Biochemist: A tyrosine sits in one of the target's loops, with binder side chains gathered around it. The target is a Nudix hydrolase domain-containing protein, and its partner is a 64-residue minibinder.

The target's sequence: MTDTPDFAAYIAGLPRVLAGAAALFRDAEGRVLLVEPNYREGWALPGGTVESDDGETPRQGARRETAEEIGLDRPLGRLLAVDWVHGPDRPPLVAYLYDGGVLTEDDLKAIRLQEEELLSWRLVPREELTAHLLGALGRRVLAALDVLAEGSGTAELENGHRVG

The starting binder: MRRYRFLKMLAVIKIKNESGRTVGPIKISIVEDEDGNRYLRIKIEGIDEDNEVWLFEKYLIRLR

Co-folded model of the target and the binder:
């Protein structure tokens, strides 16, 4: 290990993994809140990349993204799933999915979309989730819903598939 | 490590490949550091085959 200037360069050169964080909000019927990005086809959870170089944690990032994207700023519940996402032609990502809780009718009325990024929002029942969410994301959301229904521990996933 | 506070999103610009498919957004926002200095934050993101978004590059441009 070298002196302080070389130490910063050494740290900057280490392999890095992107972190993503999202929140699973439901209504009273258990429908999942999804948002529709304007920059791609399909739906997503409120969430985004963790600003880790700013000292942000995944829990903080999920809360910040929901406040930015849908205008709701609230503490999040337990960690429902952690998903190691990897594949050809992409950097690896660790995805954190937190319990957003149940939104009341007043909460839903208070939603204010970040219109520069999002087209709409929608409440989607469990049986329609795979029609809205592709690949690992869809499997991750279903695993998170299973954790809530079973009262089990955090789901450990690889590309949305349970491994622990 | 310097912390930045998000102030507002200015734009999300879609990037299309030659076949017309969107391959990643550029997100532009204003952020503020602990000393009150403001920056234009430019994030270039990618979209994979499962529509997951990930950070490709990030730039900060001092405003004032």
């Amino acid at each position: 290990m070298t002196d302080t200037p070389d130490f910063a360069a050494y740290i900057a050169g280490l392999p890095r993994v992107l972190a993503g964080a999202a929140a699973l909000f439901r209504d009273a019927e258990g429908r999942v809140l999804l948002v529709e990005p304007n920059y791609r086809e399909g739906w997503a959870l409120p969430g985004g990349t963790v600003e880790s170089d700013d000292g942000e944690t995944p829990r903080q990032g999920a809360r910040r993204e929901t406040a930015e994207e849908i205008g709701l700023d609230r503490p999040l519940g337990r960690l429902l799933a952690v998903d190691w996402v990897h594949g050809p032609d992409r950097p690896p990502l660790v995805a954190y999915l937190y319990d957003g809780g149940v939104l009341t009718e007043d909460d839903l009325k208070a939603i204010r979309l970040q219109e520069e990024e999002l087209l709409s929002w929608r409440l989607v029942p469990r049986e329609e989730l795979t029609a809205h969410l592709l690949g690992a994301l869809g499997r991750r959301v279903l695993a998170a819903l299973d954790v809530l229904a079973e009262g089990s521990g955090t789901a450990e996933l690889e590309n949305g598939h349970r491994v622990g | 490590m310097r912390r930045y506070r998000f102030l507002k999103m200015l734009a999300v610009i879609k990037i299309k490949n030659e076949s017309g498919r969107t391959v990643g957004p550029i997100k532009i926002s204003i952020v503020e550091d602990e000393d009150g200095n403001r920056y234009l934050r430019i994030k270039i993101e990618g979209i994979d085959e499962d529509n997951e978004v990930w950070l490709f590059e990030k730039y900060l441009i001092r405003l004032r």

How are the variants judged?

Structural biologist: Every structure and outcome is computed rather than measured, with designs ranked by comparing their predicted interfaces. Your tyrosine is the target's Y39. The site also includes its neighbours R40 and E41, another loop carrying R90, and an acidic stretch around E51 and D54.

Biochemist: The first design is K14->P. In the binder's first strand, K14 lies against target Y39 and hydrogen-bonds to the backbone of N38. What happens?

Structural biologist: It gives a predicted gain and becomes the current lead. Proline gives up the hydrogen bond but stays against Y39, while binder T22 now bonds to the Y39 backbone and touches target R40. A compact, rigid residue may let this part of the binder settle closer to the loop.

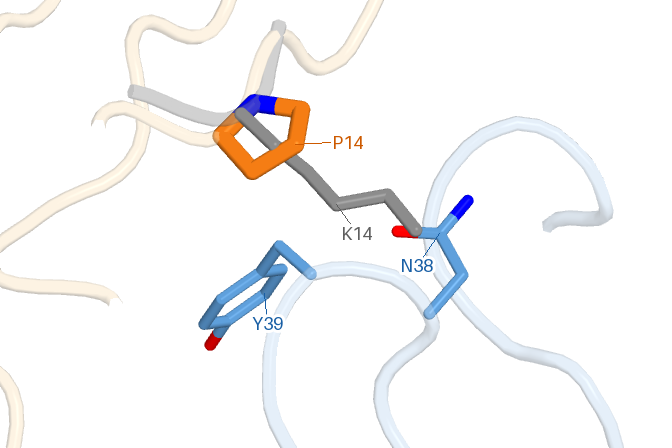
K14->P beside target N38 and Y39, with the old side chain in gray, the new one in orange and target residues in blue. Dashes in these pictures mark polar contacts in a single prediction; the text follows the consensus of the predictions, so the two can differ.

Biochemist: On that background, what about R2->P + V53->I? Both are in binder loops, where R2 grazes target D54 and V53 rests on Y39.

Structural biologist: The predicted loss is large, and the binder can no longer be placed with confidence. Proline may restrict the backbone, or isoleucine may crowd its neighbours, but the pair doesn't separate those possibilities.

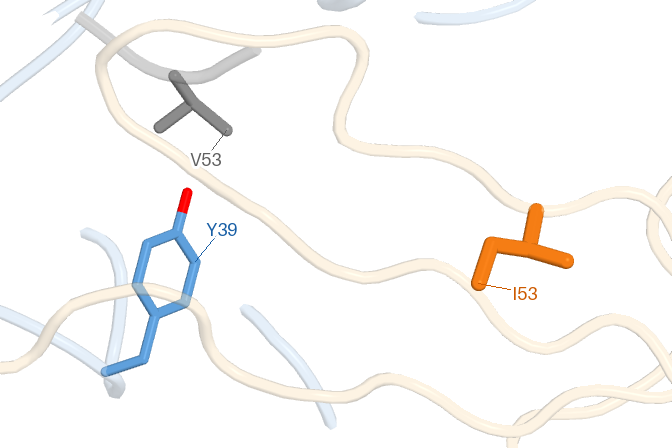
V53->I near target Y39, with the variant laid onto the earlier design's pose.

Biochemist: F56->Y changes a fourth-strand residue that has no consistent contact with the target. How does it fare?

Structural biologist: It comes out far behind in the prediction, with no reliable binding arrangement. The only addition is a hydroxyl, and the contacts don't explain why it costs so much.

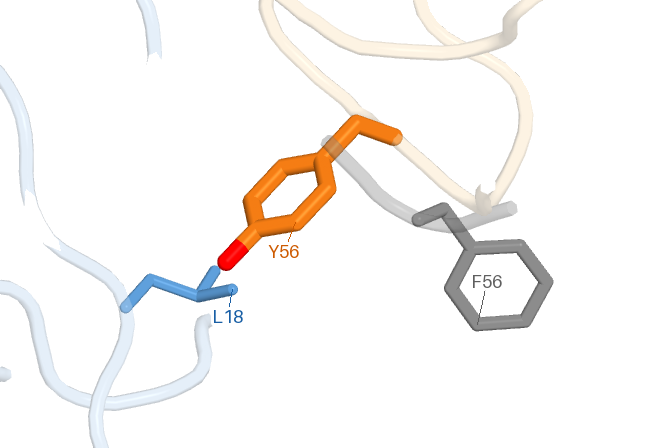
F56->Y near target L18, with the variant superimposed on the earlier design's pose.

Biochemist: Take N51->P. This binder loop residue lies against target R40, bonds to it through its own backbone, and also hydrogen-bonds to the backbone of E41.

Structural biologist: That brings a large predicted loss. P51 has no lasting contact with the target. Binder F56 reaches target T49, but Y4, K27 and D50 slip off target D54, Y39 and G135, respectively. Proline lacks both a backbone NH and a polar side chain, so it probably cannot reproduce asparagine's hold on the loop.

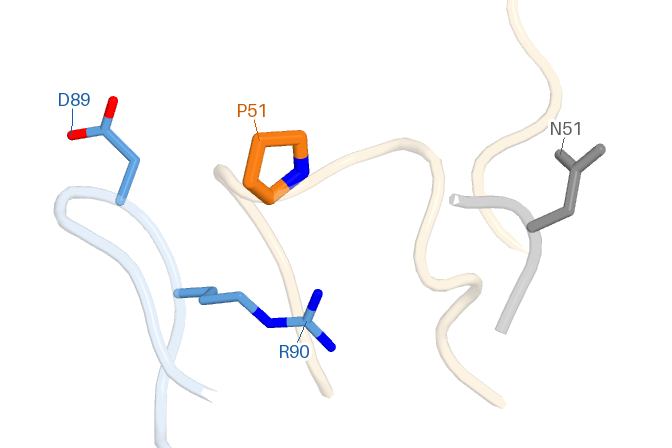
N51->P with target D89 and R90, the old binder laid onto the new pose.

Biochemist: And K27->Q + L55->P? K27, in the second strand, touches target Y39 and forms a salt bridge with E117. L55, in the fourth, meets target T49.

Structural biologist: This design falls far behind in the prediction, and its placement is uncertain. Glutamine removes the charge, and proline tends to disrupt hydrogen bonding between strands. Either could be responsible.

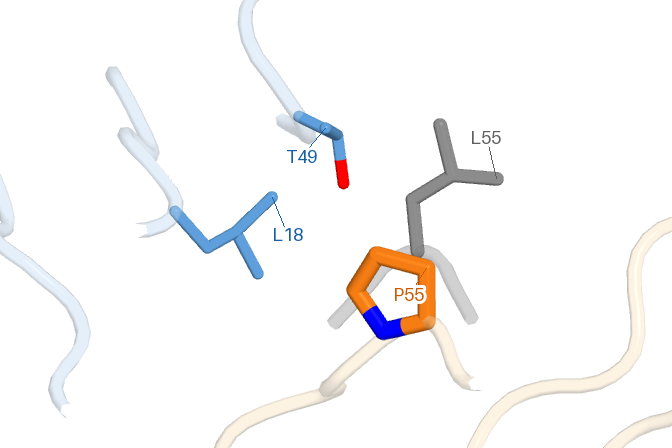
L55->P with target L18 and T49.

Biochemist: Y4->N + N51->Y replaces the binder tyrosine resting on target D54, along with that asparagine bonded to R40 and E41. What comes of it?

Structural biologist: A large predicted loss, with no dependable pose. A bulky ring may not fit where asparagine does, though the mutation at position 4 could also contribute.

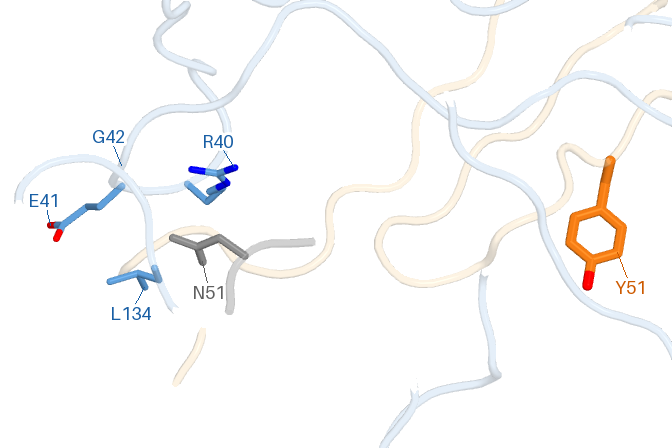
N51->Y among target R40, E41, G42 and L134, with the variant laid onto the earlier design's pose.

Biochemist: What about M1->N + I47->Q? The binder's M1 touches target D54 and G55, while I47, in the third strand, sits against Y39 and R40.

Structural biologist: The prediction puts it far behind and finds no convincing way to dock it. Both mutations exchange a hydrophobic side chain for an amide, which may weaken packing, but neither can be singled out.

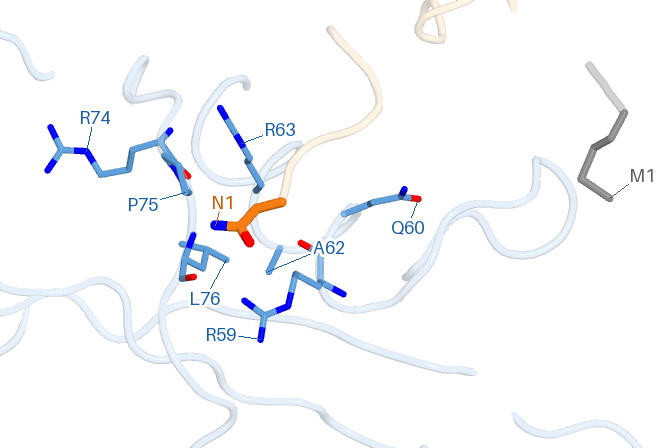
M1->N with target residues including R59, Q60 and R63, the variant superimposed on the earlier design's pose.

Biochemist: Suppose that methionine by D54 and G55 changes alone, as M1->Y.

Structural biologist: The prediction is essentially level, so methionine stays. Tyrosine touches the same target residues, suggesting that either large side chain can serve at this end of the chain.

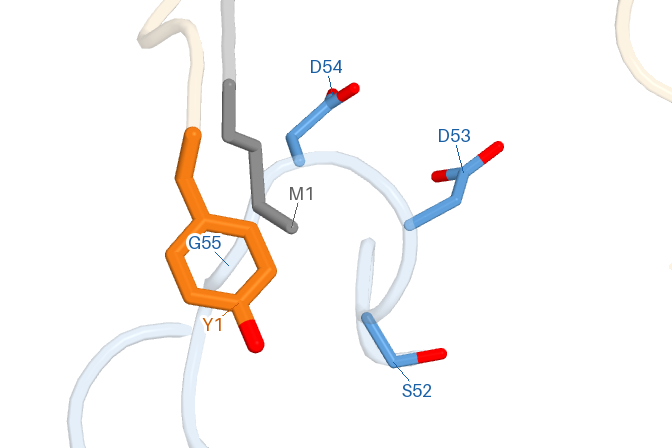
M1->Y beside target S52, D53, D54 and G55.

Biochemist: M9->H is in the first strand, where methionine lies against target Q114 and E116. Does it matter?

Structural biologist: It makes little predicted difference and isn't kept. Histidine retains those neighbours and adds a hydrogen bond to Q114. Elsewhere, binder V53 and F56 pick up target R90 and E51, while I47, D48 and D50 lose packing against Y39, R90 and G135. These shifts may roughly cancel.

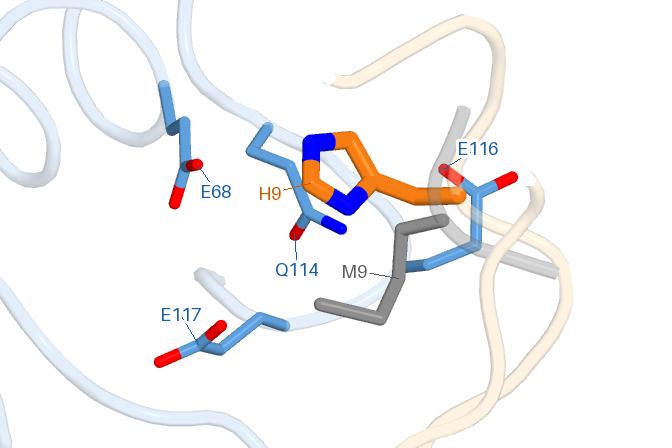
M9->H with target E68, Q114, E116 and E117.

Biochemist: Consider V12->K + W54->L. First-strand V12 contacts target Y39, E116 and E117, and fourth-strand W54 contacts L18, R90 and P91.

Structural biologist: There is a large predicted loss, and no trustworthy pose to inspect. Lysine might seem suited to the glutamates, yet it may fit poorly beside Y39, and leucine offers less surface than tryptophan. Their effects can't be separated. The current lead still carries only K14->P.

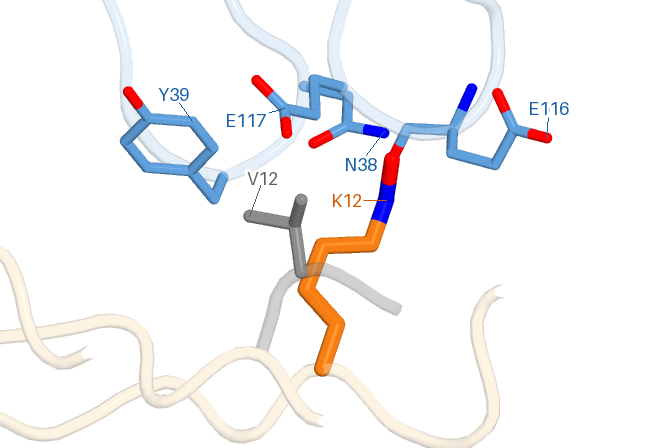
V12->K with target N38, Y39, E116 and E117.

Biochemist: T22->Y + D48->Y alters two binder loops. T22 bonds to the backbone of target Y39 and touches R40, while D48 lies against R90 in a salt bridge. How does that compare?

Structural biologist: It comes out far ahead in the prediction and becomes the current lead. Y22 spreads across target Y39, R40 and E41. Y48 rests on D89 and R90 and hydrogen-bonds to the backbone of P88. Binder D50 takes over the salt bridge to R90, and P14 reaches N38, although M1 and Y4 leave D54 and I47 leaves R40. The broad rings probably cover the two target loops better, but this design alone can't divide the credit.

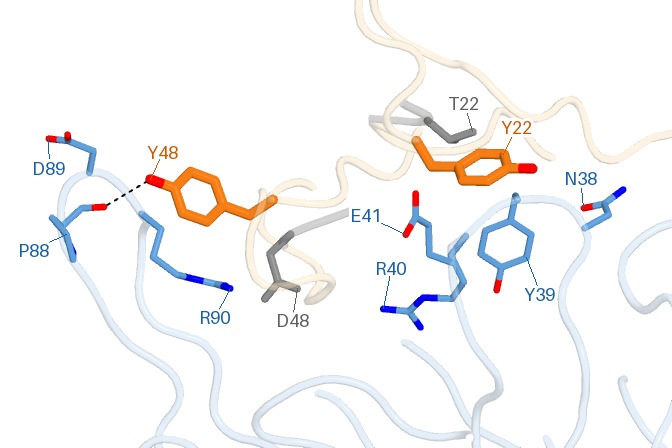
T22->Y + D48->Y with target N38 to E41 and P88 to R90.

Biochemist: With those tyrosines in place, what does N51->G do? Asparagine still has its hydrogen bonds to target R40 and E41.

Structural biologist: The result is a predicted loss. Glycine keeps the backbone bond to R40 but not the bond to E41. Binder Y48 and D50 also lose packing against D89 and R90, even as M1 and Y4 return to D54. Since proline also does poorly, the asparagine side chain probably helps hold this loop in position.

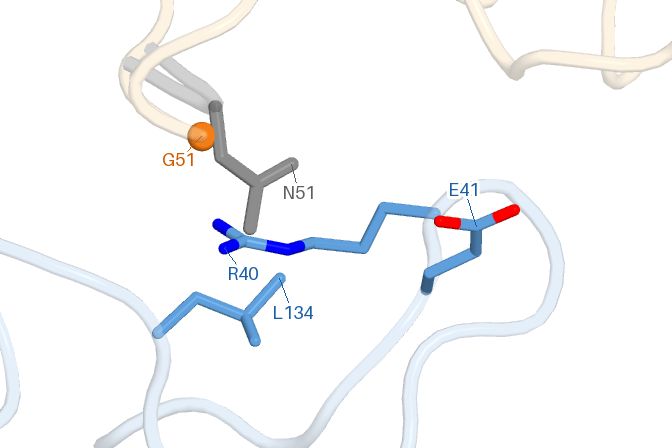
N51->G near target R40, E41 and L134.

Biochemist: And P25->V, where the binder's second strand touches target Y39?

Structural biologist: The two are about even in the prediction, and proline is retained. Valine still meets Y39, though binder V12 loses its contact there. A small nonpolar side chain seems sufficient.

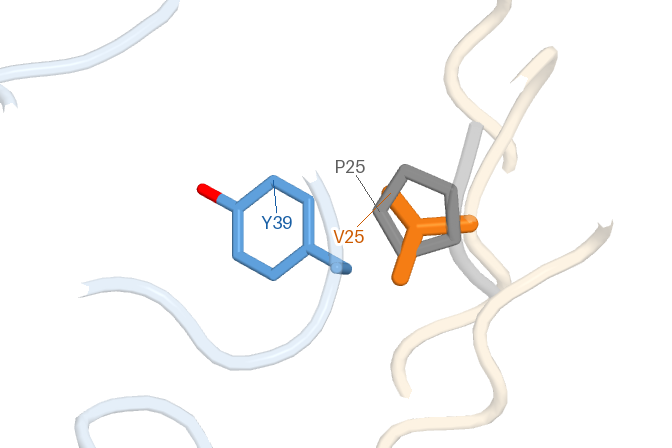
P25->V beside target Y39.

Biochemist: Y22->V replaces the binder ring lying across target Y39, R40 and E41. What follows?

Structural biologist: A large predicted loss. Valine touches Y39 and R40 but misses E41. Binder N51 now rests on R40 without its backbone hydrogen bond, and P14 and D50 lose packing against target N38 and R90. The ring's reach may support the surrounding contacts as well as its own.

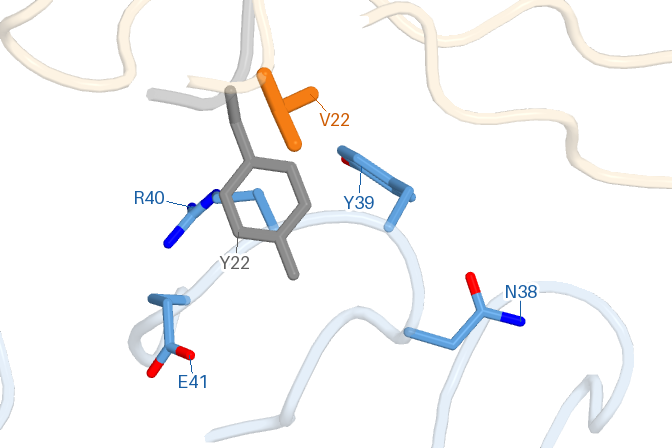
Y22->V with target N38, Y39, R40 and E41.

Biochemist: What of Y48->I? That binder tyrosine bonds to the backbone of target P88 and lies along D89 and R90.

Structural biologist: It lands far behind the current lead in the prediction. Isoleucine keeps only R90, and binder D50 loses its salt bridge to that arginine. M1 and Y4 regain target D54, but binder R41 approaches the similarly charged target R64. Tyrosine's length and hydroxyl probably let it reach a backbone that neither isoleucine nor the earlier aspartate engages.

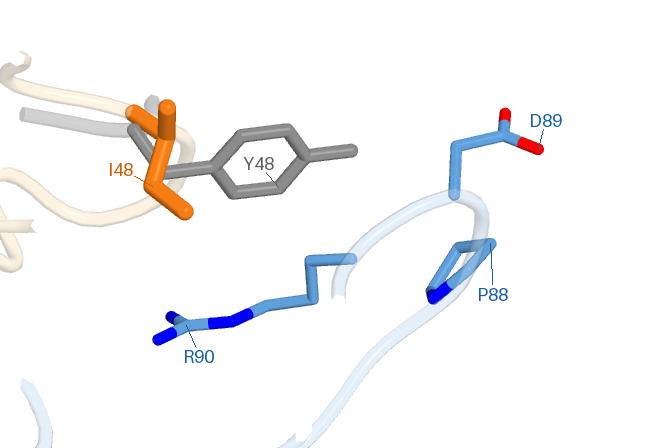
Y48->I with target P88, D89 and R90.

Biochemist: F6->L is in the first strand, where phenylalanine only brushes target E68 and Q114. Where does it rank?

Structural biologist: It comes out ahead in the prediction and is carried forward as the current lead. Leucine settles against E68, binder M1 and Y4 return to target D54, and R3 hydrogen-bonds to the D54 backbone. The smaller side chain may allow the binder's N-terminal segment to sit closer.

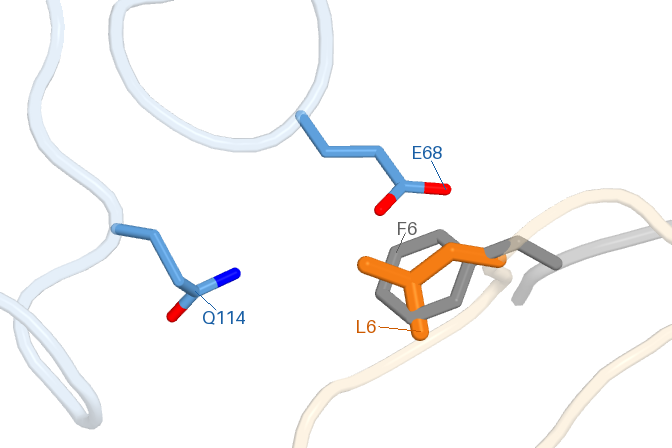
F6->L near target E68 and Q114.

Biochemist: From there, how does Y22->I do? The tyrosine still covers target Y39, R40 and E41.

Structural biologist: It shows a predicted loss. Like valine, isoleucine touches Y39 and R40 but not E41, which again suggests that a short, branched side chain cannot span this loop.

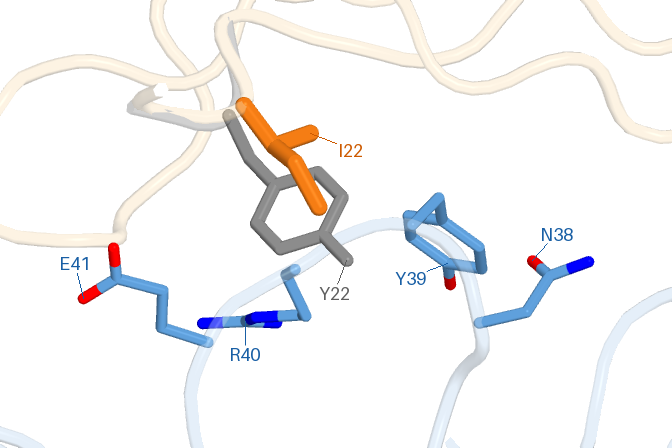
Y22->I with target N38, Y39, R40 and E41.

Biochemist: Which design ranks highest overall?

Structural biologist: The one carrying F6->L + K14->P + T22->Y + D48->Y. It comes out far ahead of the start in the prediction, with a confidently modelled interface.

Its sequence: MRRYRLLKMLAVIPIKNESGRYVGPIKISIVEDEDGNRYLRIKIEGIYEDNEVWLFEKYLIRLR

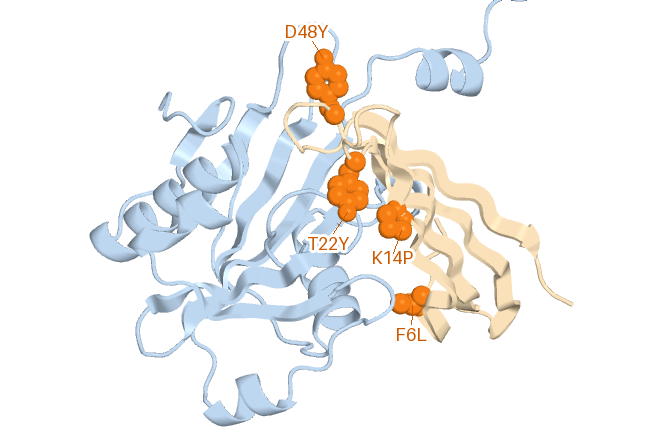
The whole final complex, with the target in pale blue, the binder in pale orange and side chains that differ from the start as orange spheres.

Biochemist: So what does this target want from a binder?

Structural biologist: The predictions favor broad coverage of two target loops. Binder Y22 spans Y39 to E41, while Y48 lies along D89 and R90 and bonds to the P88 backbone. Single mutations support tyrosine at both positions, along with proline at 14 beside target Y39, asparagine at 51 for hydrogen bonds to R40 and E41, and leucine at 6 against E68.

Around these, the model places binder V12, P25 and I47 against Y39. It also pairs opposite charges: binder K27 with target E117, R41, K43 and K58 with E51, D50 with R90, and E52 with R140. None of those pairs is tested in isolation.

Binder positions 1, 9 and 25 tolerate tyrosine, histidine and valine, respectively. The predictions disfavor short, branched side chains at 22 or 48, proline or glycine at 51, and tyrosine at 56. Proline at 2 or 55 and polar replacements at 12 or 47 also warrant caution, though that evidence comes only from paired mutations.